The target is an arrestin-like N-terminal domain-containing protein.

Target sequence: MLSEIRLIEVSTSNIHFKHTPLKSGTNRGNFEAEIGEITVEAGKKLKSDEALSIIEITASPKVVGLSTTSDGAIHETFNLQFGLRLVFTYPDSIDLTPELLDENRWFFEYNVKIFFKTQCEQILKPTTIKNIELPFG

Starting minibinder sequence: MSLEEVLRMVAEFIEIMEEEIGNEKFPSLLEDKLYDLFYSYEGEEELSEEKILEIFEEAVREVFEEEGIAEEFLELFIKEVKKEARRVLRRLRQ

Structure prediction before any mutation:
Amino acid sequence: MLSEIRLIEVSTSNIHFKHTPLKSGTNRGNFEAEIGEITVEAGKKLKSDEALSIIEITASPKVVGLSTTSDGAIHETFNLQFGLRLVFTYPDSIDLTPELLDENRWFFEYNVKIFFKTQCEQILKPTTIKNIELPFG
Amino acid sequence: MSLEEVLRMVAEFIEIMEEEIGNEKFPSLLEDKLYDLFYSYEGEEELSEEKILEIFEEAVREVFEEEGIAEEFLELFIKEVKKEARRVLRRLRQ
């Protein structure tokens, strides 16, 4: 049940970033983003509190910046890939069946999308890549 | 914005949300609350951007209360919903 769920970790890992700008500060470009497959693993007990169990959600999102050259060709201006991990807790007394997880999947997926956007913006913040507004952000 | 314009904005916002989330559960719950709140609004004939966003925030609070969602996620969802609603509002005014 969503009333007793807590988010205890949001982390990124294995960051791969390539930046190949076409022109300094003049490119009008687009980006493509995908979260990829979302993996959900649940039922392990939290070591620090055995009354709680864990839902671990991972994804390997990718964001690609695209620009059109003066010749009309498509140029990849940046490519960012990273591992995204969210850890939720729920009371161990709850029997987290596949049906219950599916019923509440919308909640976990929305959190993944929110944090995908937040983490992506944080990673790109110190770069010259500006004005990237991902959906919902 | 007139009520008619706001309702059109709500429809577009819900379409965008369904596309981005990849399911219809939360968007449907939110849509029901948004319609209820806008239809029951007894304030000024035209709604400002600020008032519209306040109603969006209230709609999220009502979804959370009705669905029993843990309060720690409330501000996160409100912030994201208002950000997207603001984006849709500004596009329609252009």

All structures and binding effects described here were computed, and none were measured.

## Trial 1: A70E

With A70E, in the binder's loop before helix 4, predicted affinity was much lower. Ala70 had touched target Ser3 and made a backbone hydrogen bond with target Leu2. Glutamate gained a salt bridge to target Arg6 but lost that hydrogen bond, apparently a poor exchange.

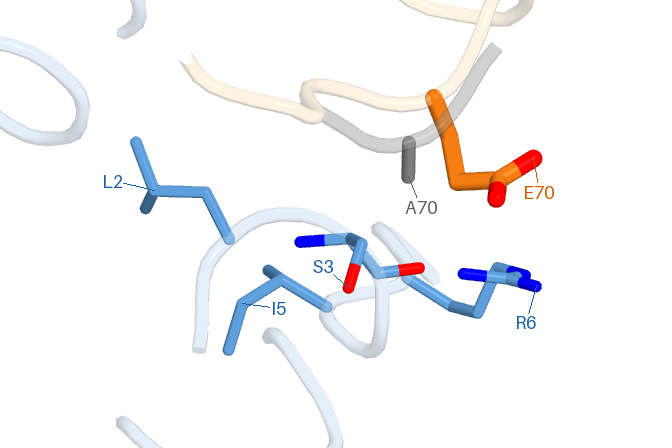
A70E near target Leu2, Ser3 and Arg6, with the old side chain gray, the new one orange and target residues blue. Here and below, any dashes link polar atoms that lie close in one sampled model; some don't hold up in repeat predictions, and the text doesn't count them.

## Trial 2: F73S

F73S, in binder helix 4, was predicted to be severely damaging. Phe73 had nestled among target Ile5, Arg6, Leu7, Phe88, Phe107 and Asn111. The serine variant could not be placed reliably, but a small polar group would presumably leave this largely hydrophobic pocket unfilled.

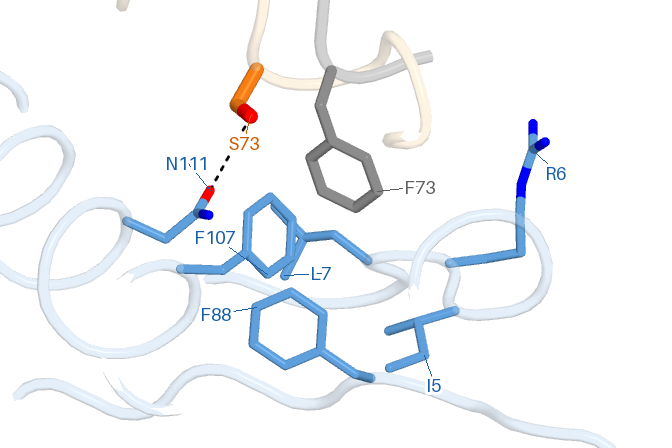
F73S among target Ile5, Leu7, Phe88 and Phe107.

## Trial 3: F77L

One helical turn along, F77L scored far below the incumbent. Phe77 had rested against target Phe107, Tyr110 and Ile114, whereas leucine missed Phe107. Binder Ala70 also lost its backbone bond to the target, suggesting that a smaller side chain here unsettled the loop too.

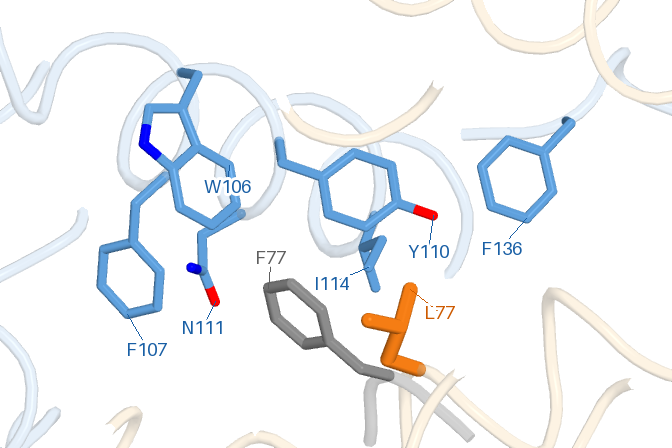
F77L beside target Phe107, Tyr110 and Ile114.

## Trial 4: F77Y

F77Y was predicted to be tolerated, with no clear gain. Tyrosine preserved the ring's contacts and added a hydrogen bond to target Asn111, while binder Phe73 lost touch with that asparagine. Keeping an aromatic ring seemed to matter more than adding a hydroxyl.

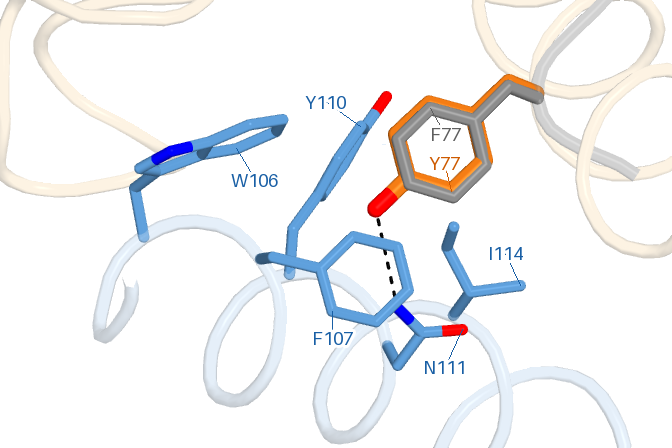
F77Y with target Phe107, Tyr110, Asn111 and Ile114.

## Trial 5: E20H

Predicted affinity hardly moved with E20H, in binder helix 1. Like glutamate, histidine lay against target Pro135 and Phe136 and kept a backbone hydrogen bond to target Lys113. The negative charge therefore looked dispensable.

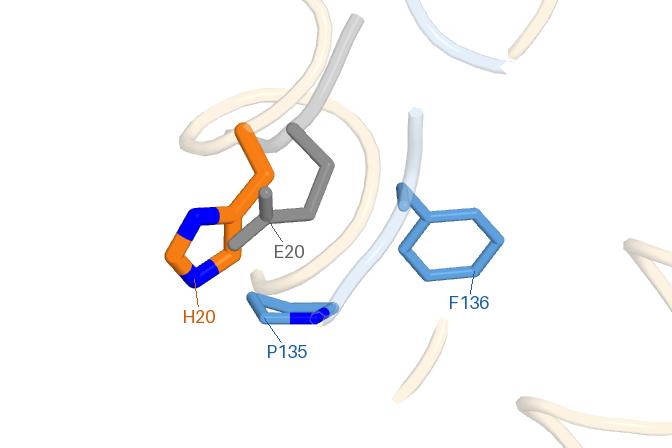
E20H next to target Pro135 and Phe136.

## Trial 6: A70I

The A70I variant was predicted to bind much more weakly. Isoleucine still touched target Ser3 but, like glutamate, lost the backbone bond to target Leu2. That chemically different replacements shared this defect suggested that bulk prevented the backbones from pairing.

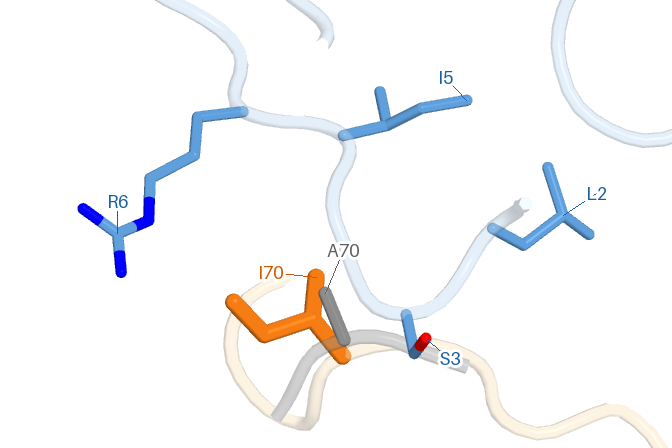
A70I near target Leu2 and Ser3.

## Trial 7: R87K

R87K, late in binder helix 4, came out level in the prediction. Arginine had formed a salt bridge with target Glu133 and touched Gly137. Lysine contacted Glu133 without the bridge and sat near the like charge of target Lys117. A new bridge from binder Glu84 to Lys117 may have compensated.

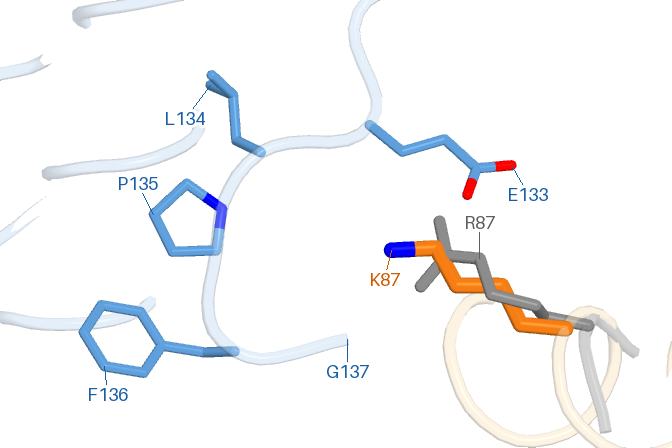
R87K beside target Glu133 and Gly137.

## Trial 8: E20F

E20F scored below the incumbent. The ring left target Pro135, kept Phe136 and spread across Tyr110, Lys113, Ile114 and Lys117. Meanwhile binder Phe26 lost its contact with Tyr110, so the new ring may have disturbed existing packing in a way histidine had not.

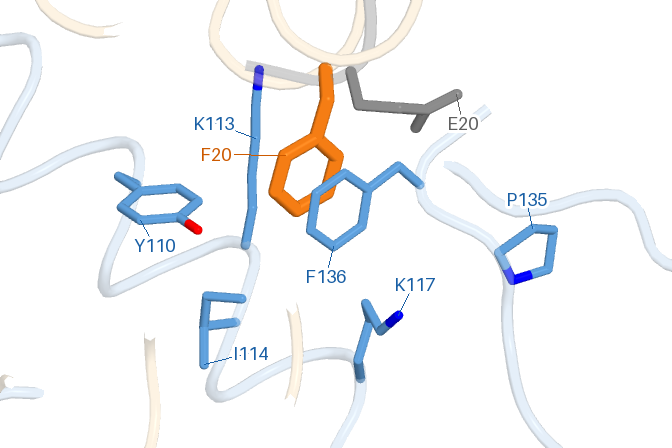
E20F among target Tyr110, Lys113, Ile114, Lys117 and Phe136.

## Trial 9: L76E

Predicted affinity was lower for L76E, in binder helix 4. Leucine had covered target Ile114 and Phe115, but glutamate reached only Ile114. A carboxylate was probably ill suited to this greasy patch, which offered little to replace its surrounding water.

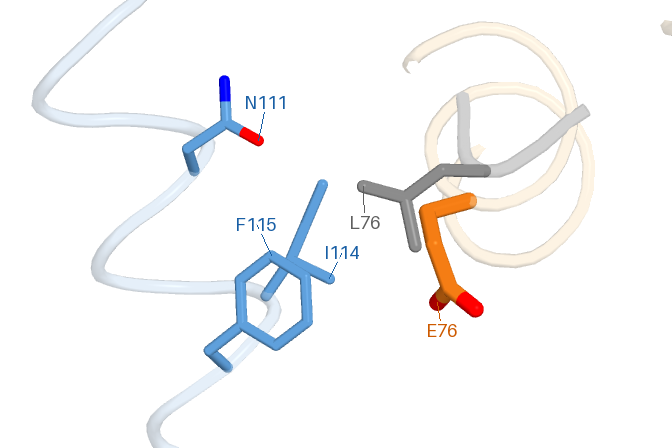
L76E facing target Ile114 and Phe115.

## Trial 10: G68E

The loop substitution G68E was predicted to be neutral. Both residues made the same backbone hydrogen bond with target Ser3, which likely explained why a side chain could be added. Salt bridges that appeared elsewhere, including binder Arg90 to target Glu133, brought no evident benefit.

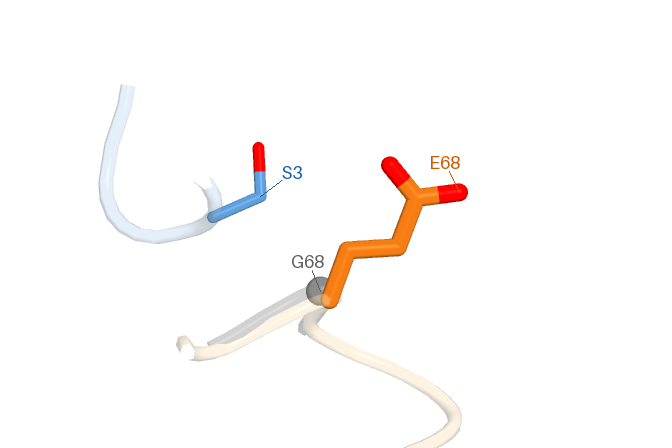
G68E alongside target Ser3.

## Trial 11: I21P

I21P, in binder helix 1, scored about the same as the incumbent. Isoleucine had touched target Tyr110, while proline made no persistent contact, and binder Glu20 lost its backbone bond to target Lys113. Binder Asn23 moved against Tyr110, perhaps making up some of the loss.

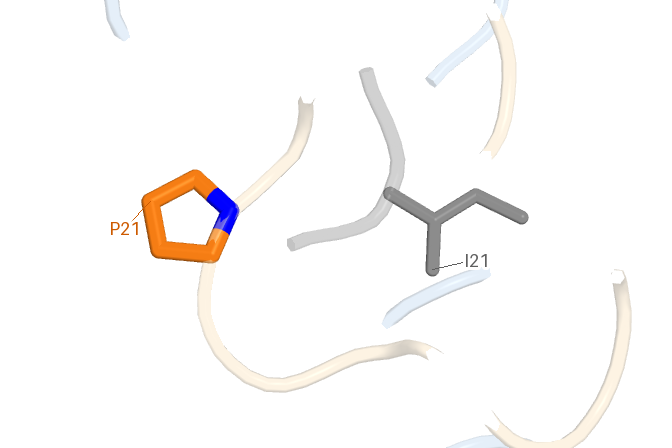
I21P, with the old binder overlaid on the new pose and no target residue near enough to draw.

## Trial 12: F73E

F73E came out far behind in the prediction. As with serine, no dependable binding arrangement emerged, leaving the new contacts unknown. Removing the ring from the pocket lined by target Leu7, Phe88 and Phe107 was the likely shared cause, and burying a charge there would add a further cost.

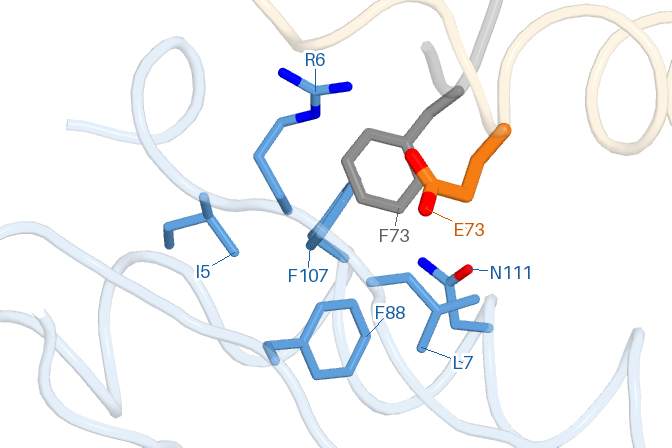
F73E among target Leu7, Phe88, Phe107 and Asn111.

## Trial 13: I69F

In the binder loop, I69F left predicted affinity essentially unchanged. Isoleucine had touched target Leu2, Trp106 and Phe107, and phenylalanine retained Leu2 and Trp106. Nearby contacts reshuffled, with binder Ile21 and Phe77 reaching Trp106 as Lys25 left it. The site seemed to accommodate either hydrophobic shape.

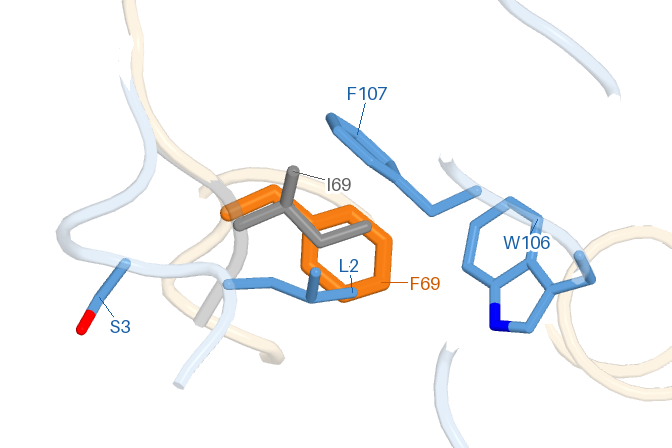
I69F near target Leu2, Trp106 and Phe107.

## Trial 14: E80L

With E80L, in helix 4, the binder was predicted to bind more weakly. Glutamate had touched target Ile114 and Phe136 while forming a salt bridge with Lys117. Leucine kept only Ile114, so the lost charge pairing was a plausible cause, though the Phe136 contact went too.

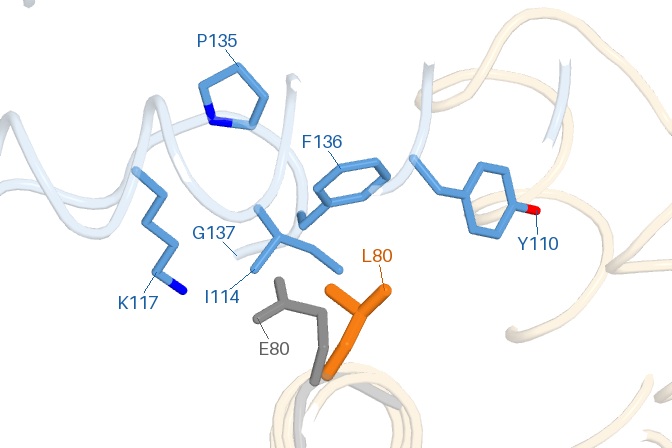
E80L beside target Ile114, Lys117 and Phe136.

## Trial 15: R87W

R87W was predicted to be advantageous and became the incumbent. Tryptophan gave up arginine's salt bridge to target Glu133 and only grazed Glu133, Pro135 and Phe136. Binder Glu84 gained a bridge to target Lys117, but that had also appeared with R87K and G68E without benefit. The contacts did not explain the improvement.

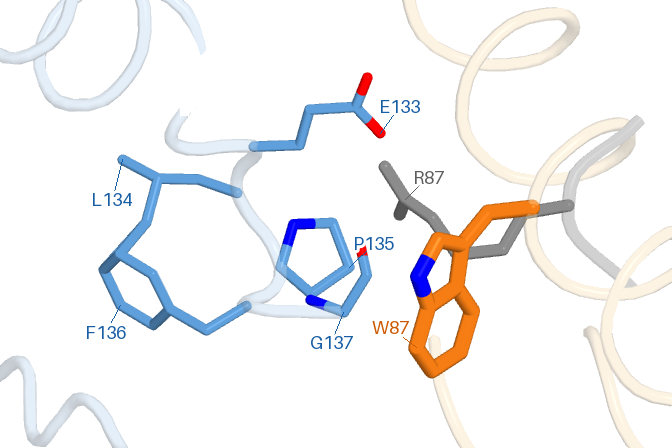
R87W near target Glu133, Pro135 and Phe136.

## Trial 16: E80D

Made on the Trp87 design, E80D scored level with it. Glu80 there touched target Tyr110 and Ile114 and paired with Lys117. Aspartate preserved all of this and added a hydrogen bond to Tyr110. Together with the leucine result, this suggested that negative charge mattered more than length.

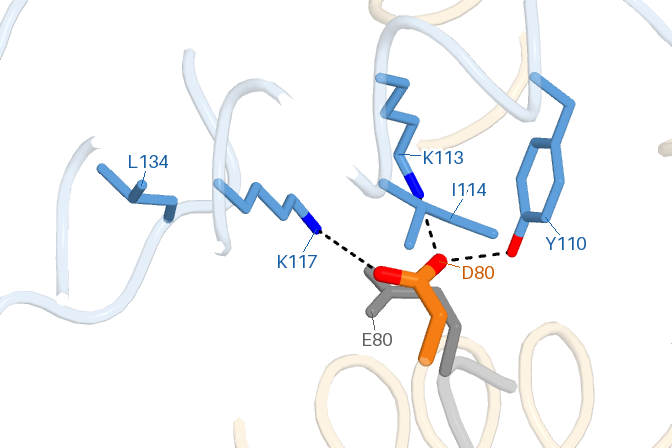
E80D with target Tyr110, Ile114 and Lys117.

## Trial 17: F77A

Predicted affinity was far lower with F77A. Alanine retained target Tyr110 but could not reach Phe107 or Ile114. As with leucine, binder Ala70 lost its backbone bond to target Leu2, supporting the idea that a large ring here helped seat the loop.

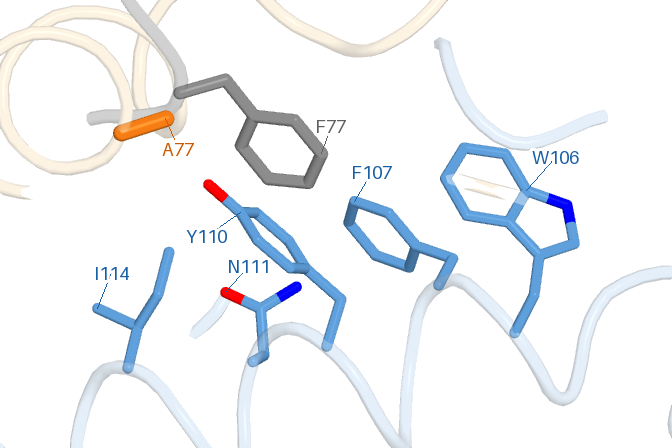
F77A facing target Phe107, Tyr110 and Ile114.

## Trial 18: F77W

F77W came out ahead in the prediction and joined R87W in the incumbent. Tryptophan kept phenylalanine's contacts, extended to target Trp106 and Asn111, and hydrogen-bonded to Asn111. Binder Leu29 and Glu67 also closed against Trp106. Since tyrosine had bonded to Asn111 without a gain, the broader packing was the likelier explanation.

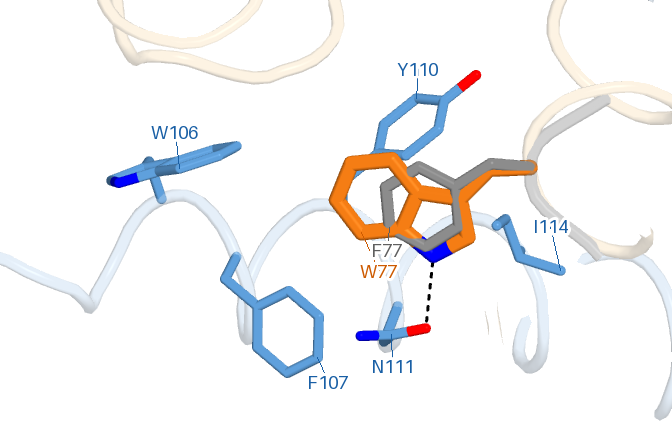
F77W among target Trp106, Phe107, Tyr110, Asn111 and Ile114.

## Trial 19: K25L

K25L, in binder helix 2, was predicted to be highly damaging. Lysine and leucine both lay against target Trp106, although binder Leu29 lost that contact after the substitution. Lysine's flexible chain and positive charge may have suited the indole ring better, but the contacts hardly accounted for so large a drop.

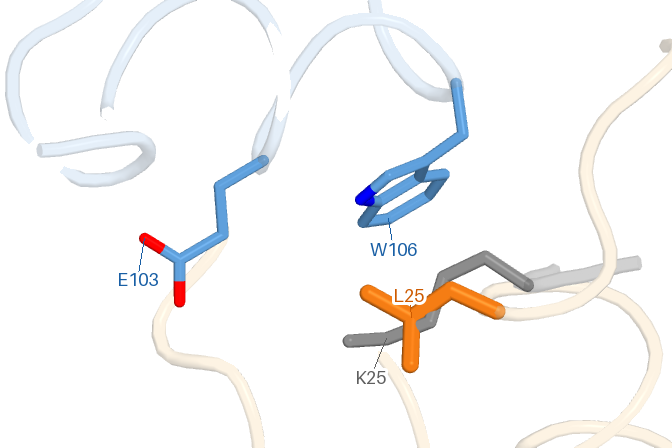
K25L near target Glu103 and Trp106.

## The final design

The best design carried F77W and R87W and was predicted to bind much more tightly than the start, with a confidently modelled interface.

Final sequence: MSLEEVLRMVAEFIEIMEEEIGNEKFPSLLEDKLYDLFYSYEGEEELSEEKILEIFEEAVREVFEEEGIAEEFLELWIKEVKKEARWVLRRLRQ

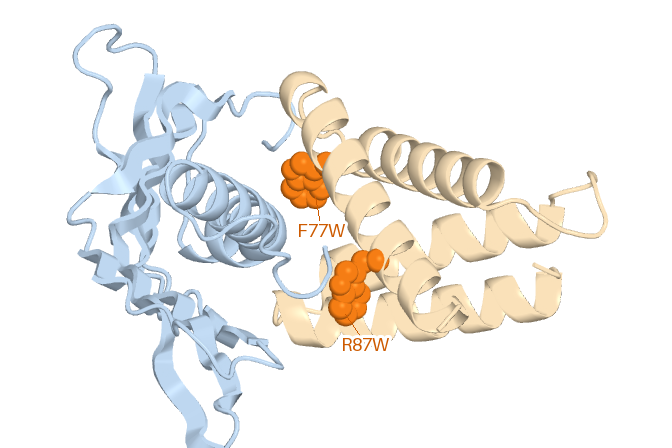
The final complex, with the target pale blue, the binder pale orange and the substituted side chains as orange spheres.

## What this target wanted

The predictions favored a hydrophobic core on binder helix 4: Phe73 in the pocket around target Leu7, Phe88 and Phe107, Leu76 over Ile114 and Phe115, and a large aromatic at position 77, preferably tryptophan. Beside that core, they favored an acidic residue at binder position 80 facing target Lys117, and a small Ala70 that let the loop pair with the target's backbone. Lys25 was worth keeping against target Trp106, and Trp87 helped for unclear reasons.

Binder positions 21, 68 and 69 tolerated the substitutions tried, and position 20 accepted histidine but fared worse with phenylalanine. The changes to avoid, by these predictions, were polar or charged replacements at 73, a charge at 76, smaller side chains at 77, bulk at 70, and leucine in place of Lys25 or Glu80.